Changing a nanobody against a polymerase nucleotidyl transferase domain

The target is a polymerase nucleotidyl transferase domain-containing protein from Betaproteobacteria.

Target sequence: MGTLDTLHSKRKEILDTAARHGARNVRVFGSVARGSDTDESDIDLLVEFEPDRSLYDLVGLQLDIESLLGRRADVVTEGSLSTYLRERVLAEAFPL

Starting nanobody, numbered sequentially along the chain: QVQLQESGGGLVQAGGSLRLSCAASAAVSSFSAVGWYRQAPGKERAAAAAADSDGNTAAADSVKGRFTISRDNAKNTVYLQMNSLKPEDTAVYYCAADESSVGGYDYWGQGTQVTVSS

Predicted structure:
């Protein structure tokens, strides 16, 4: 089963986990979004946090997703991306 | 304009310990969260541990029980105590802190190298 198929099969669990940390609008980007991923690729997720959330919530979400999927995950926000990277990430990212 | 500066990295044998320090130019008590990230060779930066302003902590499964994050408000310093080090812990370690919403991290350090030999 491919990485994207795995993400889709666990979609509700991923979105529920994100909601517990105050995150919404979960999108996939990076190698998985481009179709160039391998079984060893990180899972790259772009999310939006509620205004009162902190770095602690971001780390907590990343760690919970890693535990859920058994693979490394990278969770970012639009604000954490450089202006240069932001446009490229937004162009390739798609909703989970 | 907060500046973060890591120190305490170095070469250590597997099974050893290191304590990383992250000195802040402003009061660490004002941070809503602090964290340590690491970037292993050829890998992207990944979260290792974090703490909120209430003292709750989180850590990656790979370091849980071995790494402890703390802060010392009197010294304006955040610490990462790393015990039972493994070669897999070899990485550049970065301190991060957040005074605002998570939409953008306010402050990052420049990193300190930790190398664990087998």
């Amino acid at each position: 089963m491919g990485t994207l198929d795995t993400l889709h099969s666990k979609r509700k669990e991923i979105l529920d986990t994100a909601a517990r940390h105050g995150a919404r609008n979960v999108r996939v980007f990076g190698s998985v979004a481009r179709g160039s991923d391998t079984d060893e690729s990180d899972i790259d997720l772009l999310v939006e946090f509620e205004p009162d959330r902190s770095l602690y919530d971001l780390v907590g979400l990343q760690l919970d997703i890693e535990s859920l999927l058994g693979r490394r995950a990278d969770v970012v926000t639009e604000g954490s991306l450089s202006t240069y990277l932001r446009e490229r990430v937004l162009a390739e990212a798609f909703p989970l | 304009q907060v500046q973060l500066q890591e120190s305490g990295g170095g070469l250590v044998q597997a099974g050893g310990s290191l304590r990383l320090s992250c000195a802040a130019s402003a009061a660490v008590s004002s941070f809503s969260a602090v964290g340590w990230y690491r970037q292993a060779p050829g890998k992207e930066r990944a979260a290792a541990a974090a703490a909120d302003s209430d003292g709750n902590t989180a850590a990656a499964d790979s370091v849980k029980g071995r790494f402890t994050i703390s802060r010392d408000n009197a010294k304006n310093t955040v610490y990462l105590q790393m015990n039972s080090l493994k070669p897999e812990d070899t990485a550049v370690y970065y301190c991060a802190a957040d005074e605002s919403s998570v939409g953008g991290y306010d402050y990052w350090g420049q990193g300190t190298q930790v190398t664990v030999s087998s």

All structures and effects described here are model predictions, with no experimental testing behind them.

Round 1 makes the change Gly35Tyr in the nanobody's CDR1. Predicted affinity falls far below that of the starting design, which remains the incumbent, or best design so far. Gly35 only grazes target Leu55, and with tyrosine the complex cannot be modelled reliably. There may be no room for a ring here.

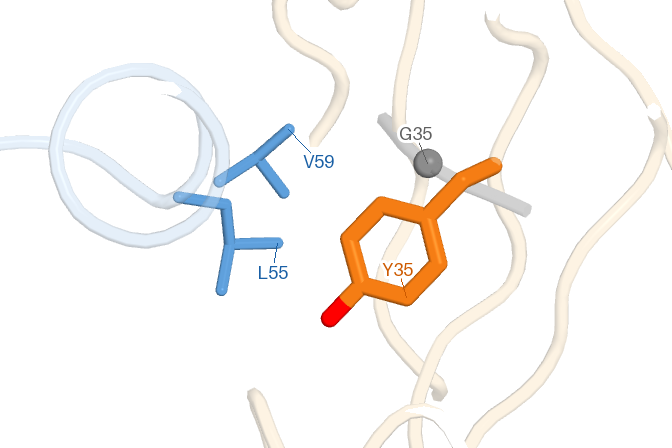
Gly35Tyr near target Leu55 and Val59, with the old residue in gray, the new one in orange and target residues in blue. Only one of the repeated predictions is pictured each time, with dashes for its possible hydrogen bonds; the text follows the consensus of the predictions, so the two can differ.

Round 2 combines Ala33Arg in CDR1 with Tyr105Ser in CDR3. The pair scores far below the incumbent. Ala33 rests against target Leu55 and Tyr56, and Tyr105 against Leu55 and Leu58, but the variant has no dependable binding mode. Either adding a long, charged side chain or removing a ring could disturb this hydrophobic patch.

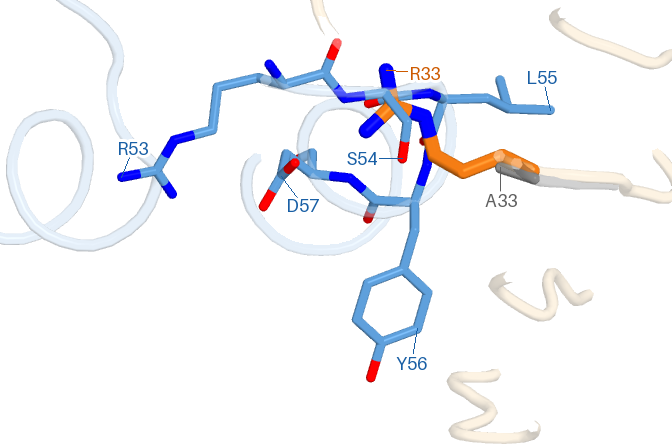
Ala33Arg overlaid on the earlier pose, beside target Leu55 and Tyr56.

Round 3 tries Asp52Met and Ala59Met in CDR2, and predicted affinity drops steeply. The nanobody's Asp52 lies against target Tyr56, while its Ala59 just reaches Leu63. The variant's placement is too uncertain to show which methionine is responsible.

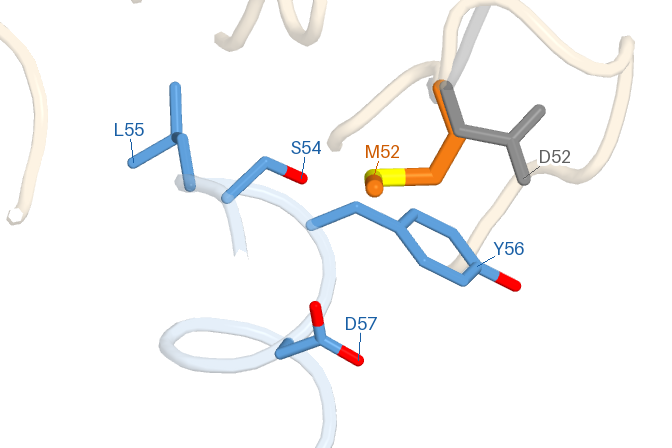
Asp52Met overlaid on the earlier pose, near target Tyr56 and Asp57.

Round 4 tests Gly35Asp, which scores far below the incumbent. As with tyrosine, the light contact with target Leu55 gives way to an unreliable model. Since two very different side chains fare alike, the position probably needs glycine's small size or backbone freedom.

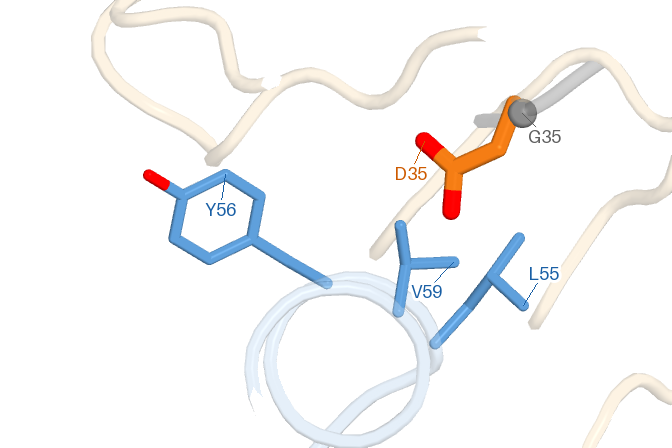
Gly35Asp overlaid on the earlier pose, near target Leu55, Tyr56 and Val59.

Round 5 introduces Ala33Gly. Predicted affinity rises sharply, and this becomes the incumbent. Where alanine pressed on target Leu55 and Tyr56, glycine only brushes them and Ser54. Elsewhere, nanobody Arg45 gains a backbone hydrogen bond to target Arg72, nanobody Asn56 meets Tyr56 as Ala58 eases away, and framework Glu44 is no longer near the like-charged target Asp74. Removing a methyl group may let the whole nanobody settle more comfortably.

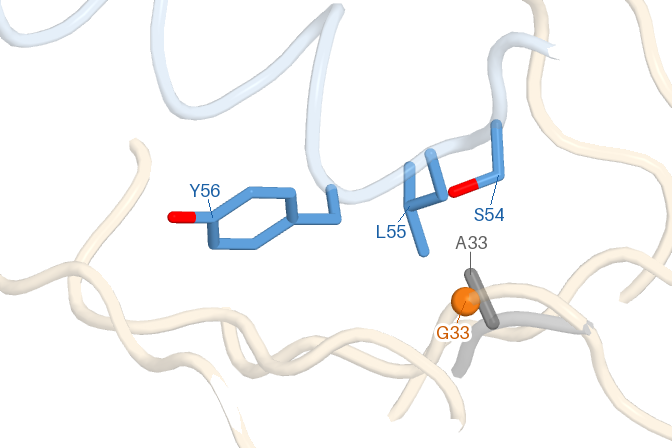
Ala33Gly beside target Ser54, Leu55 and Tyr56.

Round 6 pairs Ser101Asn with Val102Ile in CDR3. Predicted affinity is essentially unchanged, and neither is kept. Ser101 contacts target Asp52 and shares a backbone hydrogen bond with Arg53, whereas asparagine only skims that loop. Position 102 keeps its own backbone bond to Arg53, an interaction that needs no particular side chain.

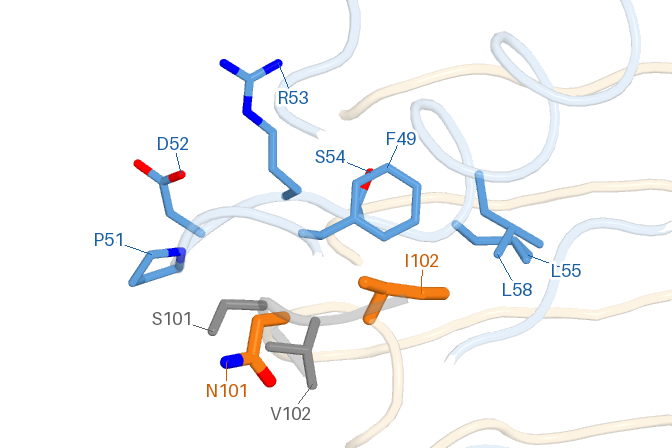
Val102Ile and Ser101Asn beside target Pro51, Asp52 and Arg53.

Round 7 brings Ala58Ile in CDR2 and Asp106Ile in CDR3. The variant scores above the incumbent, and both changes carry forward. Ile58 fits against target Tyr56 and Leu63, which alanine hardly reached. Ile106 lightly touches target Leu55 and Leu58, where aspartate had no lasting contact, and nanobody Val102 gains packing against Phe49, Arg53 and Ser54. Better coverage of nonpolar surface is a plausible cause, though the credit cannot be divided.

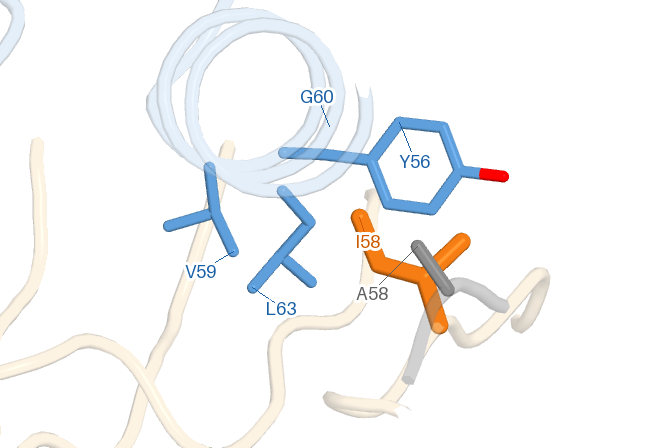
Ala58Ile near target Tyr56, Val59 and Leu63.

Round 8 makes Ser32Tyr in CDR1 and Ile106Ala. Predicted affinity falls, so the incumbent stays. Tyr32 adds only a glancing contact with target Asp52 to serine's touch on Ser54. Ala106 loses contact with the target leucines, and nanobody Val102 leaves Leu55, although framework Tyr37 gains it. Thinner hydrophobic cover from CDR3 may contribute.

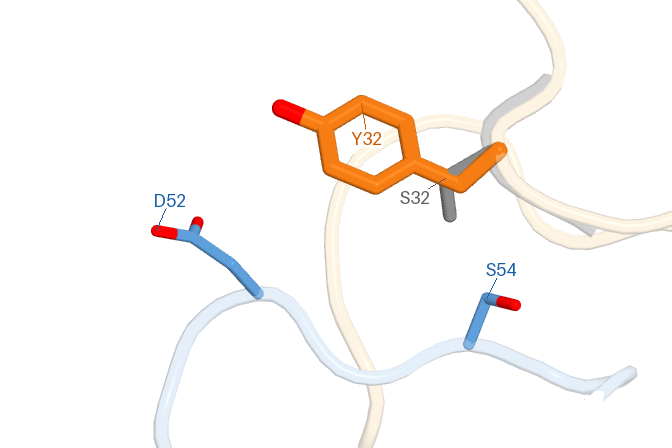
Ser32Tyr near target Asp52 and Ser54.

In round 9, Ala96Met and Asp98Ile, both in CDR3, score far below the incumbent. The nanobody adopts a different pose, with Met96 against target Val59 where alanine had grazed Leu55. Ile98 still contacts Leu55 but cannot make aspartate's hydrogen bond to its backbone. The lost bond, the added bulk or both could explain the shift.

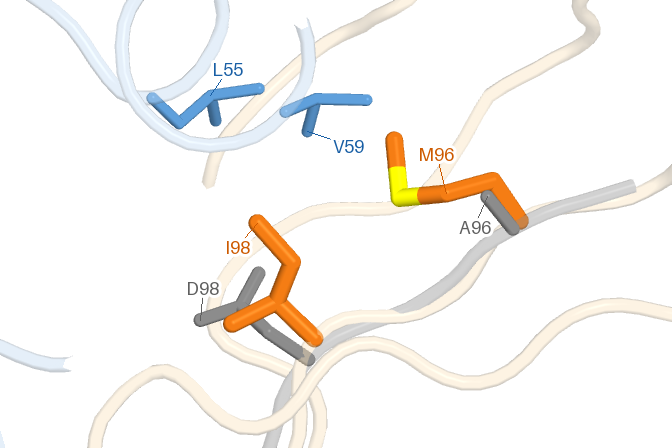
Asp98Ile and Ala96Met near target Leu55 and Val59, with the old binder overlaid on the new pose.

Round 10 tests Ile58Phe with Ser100Glu in CDR3, and predicted affinity declines. Phe58 keeps target Tyr56 but trades Leu63 for His21 and Gly60. Glu100 just reaches target Pro51 and Arg53, where serine had no steady partner. The ring may fit the helix less well than isoleucine, but the glutamate could also be at fault.

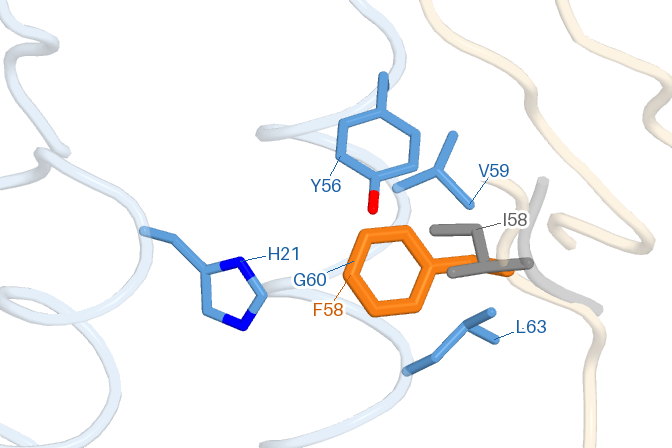
Ile58Phe among target His21, Tyr56, Gly60 and Leu63.

Round 11 combines Gly103Asn and Tyr105Glu in CDR3. Predicted affinity rises, and the variant takes over as incumbent. Gly103 only skimmed target Thr77 and Gly79. Asn103 rests against Phe49, hydrogen bonds to its backbone and forms a backbone-to-backbone bond with Gly79. Tyr105 no longer had a steady contact, and Glu105 merely brushes Gly79. Nanobody Val102 also gains a backbone bond to target Thr77, and Ile106 meets Ser80. The contacts point to asparagine, whose amide suits exposed backbone, though it is not tested alone.

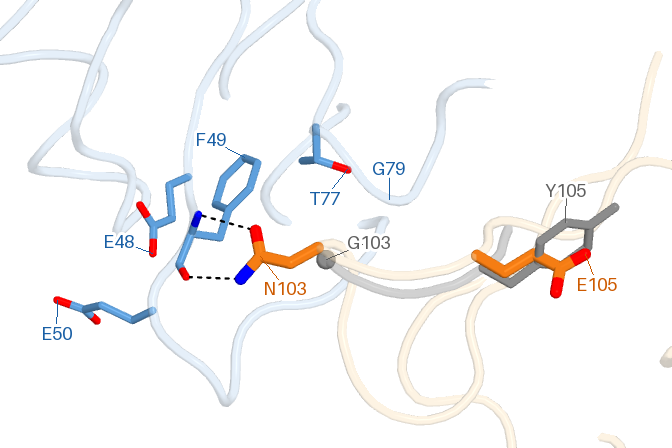
Gly103Asn and Tyr105Glu near target Phe49, Thr77 and Gly79.

Round 12 tries Asp52Asn and Asp98Trp. The result scores far below the incumbent. Asn52 preserves the contact with target Tyr56. Trp98 spreads over Ser54, Leu55 and Leu58 but gives up the hydrogen bond to the Leu55 backbone, while nanobody Val102 loses its Arg53 bond and Leu55 contact. As in round 9, a larger hydrophobic residue seems a poor substitute for the hydrogen bond acceptor.

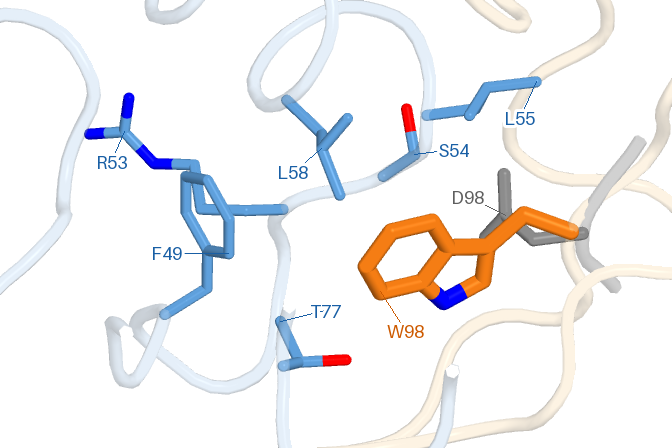
Asp98Trp near target Ser54, Leu55 and Leu58.

Round 13 makes Ile106Leu alone. It scores level with the incumbent and is not adopted. Leucine sits against target Ser80 just as isoleucine does, although nanobody Val102 slips off Leu55. Either branching pattern appears acceptable here.

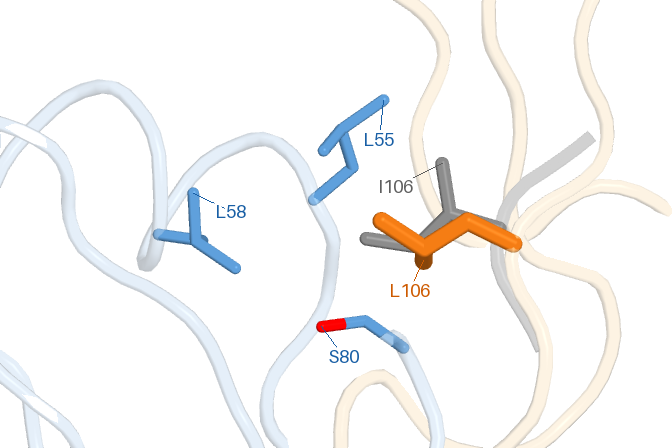
Ile106Leu near target Leu55, Leu58 and Ser80.

Round 14 combines Asp98Asn with Ile106Leu. Predicted affinity holds steady, and the incumbent remains. Asn98 keeps the contact with target Ser54 and the bond to the Leu55 backbone. Leu106 reaches Leu55 as well as Ser80, while nanobody Val102 loses its Arg53 bond and Leu55 contact. Since Ile106Leu alone is neutral, position 98 seems to need a compact acceptor more than a negative charge.

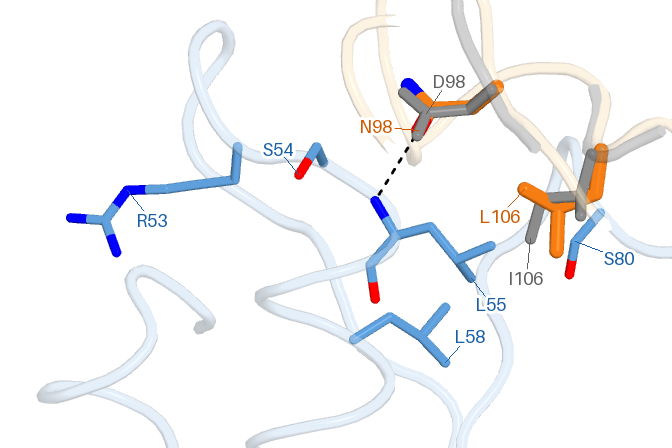
Asp98Asn and Ile106Leu near target Ser54, Leu55 and Ser80.

With Ser32Thr in round 15, predicted affinity hardly moves, and serine stays. Both residues make only slight contact with target Ser54, so the extra methyl group apparently has little to engage.

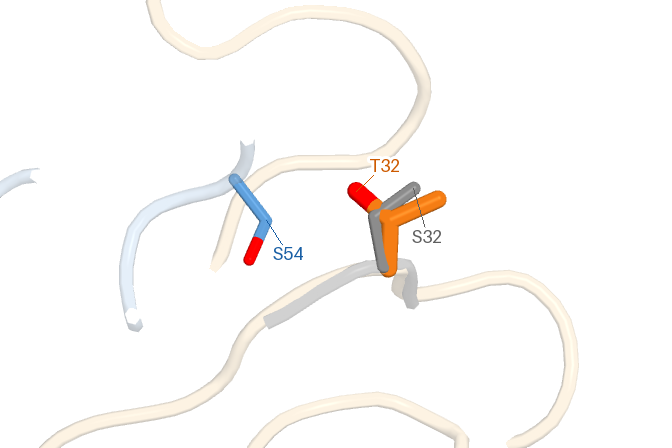
Ser32Thr beside target Ser54.

Round 16 pairs Ser32Asn with Val102Met and scores below the incumbent. Asn32 moves against target Ser54 and adds a hydrogen bond to the Arg53 backbone. Met102 keeps valine's backbone bonds and its packing, except against Arg53. The contacts do not clearly explain the decline, which comes despite a new hydrogen bond.

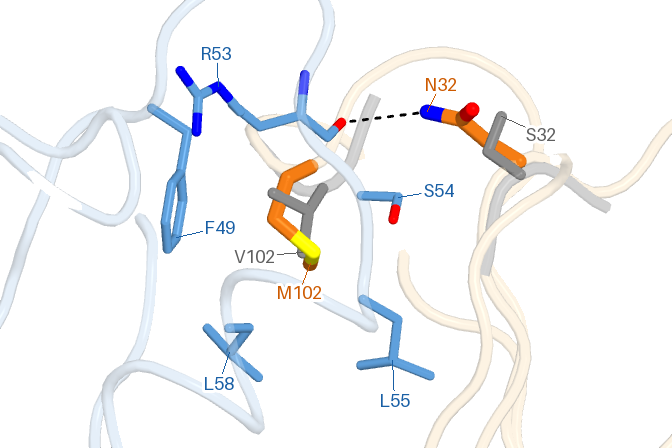
Val102Met and Ser32Asn near target Phe49, Arg53 and Ser54.

Round 17 makes Ile58Leu and Asn103Gly. Predicted affinity falls, and both are discarded. Leu58 covers target Tyr56 and Val59, as isoleucine does in the incumbent. Gly103 gives up the bonds to Phe49 and Gly79 for faint contacts with Thr77 and Gly79, and nanobody Ile106 leaves Ser80. This supports a role for Asn103, although the leucine may contribute to the loss.

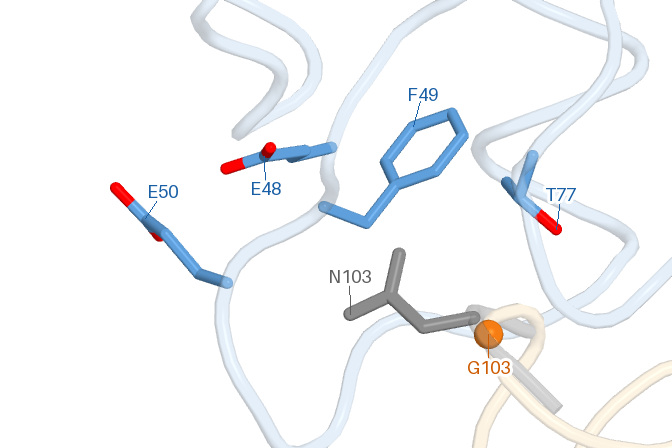
Asn103Gly near target Phe49 and Thr77.

Round 18 introduces Gly33Arg with Ala50Pro in CDR2, and predicted affinity plunges. Gly33 lies close to target Ser54, Leu55 and Tyr56, and Ala50 against Val59, but the variant yields no trustworthy arrangement. Arginine probably crowds a spot where glycine outperforms even alanine, and proline may distort the nanobody's strand.

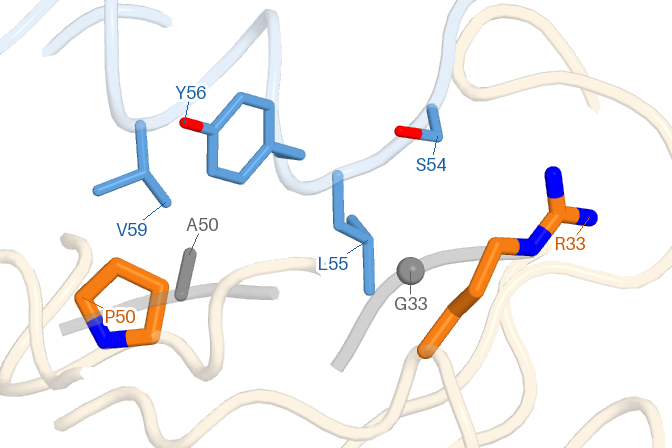
Ala50Pro and Gly33Arg near target Leu55, Tyr56 and Val59.

Round 19 tests Ser32Asp and Glu105Pro. The pair scores about even with the incumbent and is not retained. Position 32 still grazes target Ser54, and position 105 Gly79. Nanobody Asp98 gains packing against Leu55, while Val102 loses that contact and its Arg53 bond. Both changed positions appear peripheral in this design.

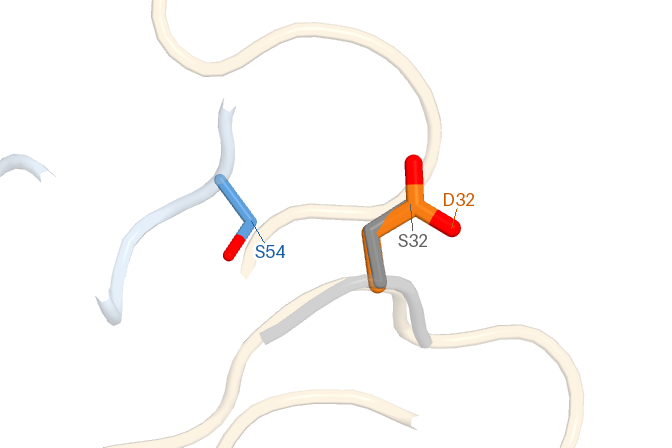
Ser32Asp beside target Ser54.

The best design is therefore the one from round 11, carrying Ala33Gly, Ala58Ile, Gly103Asn, Tyr105Glu and Asp106Ile. Its interface is confidently modelled, and its predicted affinity is far above that of the start.

Final sequence: QVQLQESGGGLVQAGGSLRLSCAASAAVSSFSGVGWYRQAPGKERAAAAAADSDGNTIAADSVKGRFTISRDNAKNTVYLQMNSLKPEDTAVYYCAADESSVNGEIYWGQGTQVTVSS

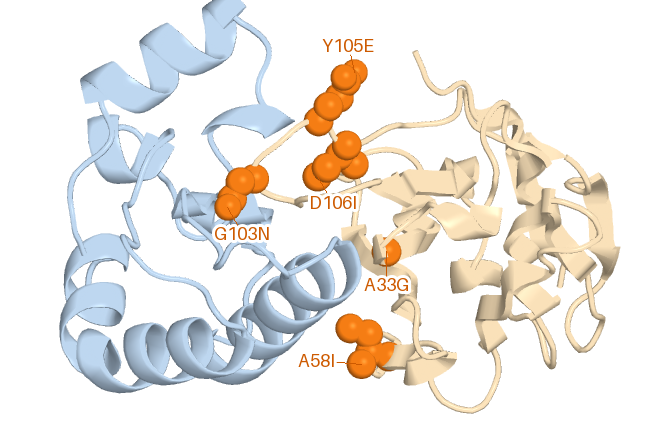
The final complex, with the target in pale blue, the nanobody in pale orange and the changed side chains as orange spheres.

The predictions favor a binder that fits closely over the target's helical patch of Leu55, Tyr56, Leu58 and Val59. Glycine is preferred at nanobody positions 33 and 35. Tyr37, Ala47 and Ala50 cover target Val59, while Asp52 and Asn56 flank target Tyr56. Isoleucine at position 58 bridges Tyr56 and Val59, and a branched hydrophobic residue, isoleucine or leucine, suits position 106 beside target Ser80.

They also favor hydrogen bonds from CDR3 to the target's backbone. Aspartate or asparagine at position 98 engages Leu55, Val102 bonds to Arg53 and Thr77 while nestling against Phe49 and the leucines, and Asn103 links to Phe49 and Gly79. Position 32 accepts serine, threonine or aspartate, and position 105 glutamate or proline. The changes to avoid are added bulk at 33 or 35 and, judging from paired changes, large hydrophobic residues at 98 or the loss of asparagine at 103.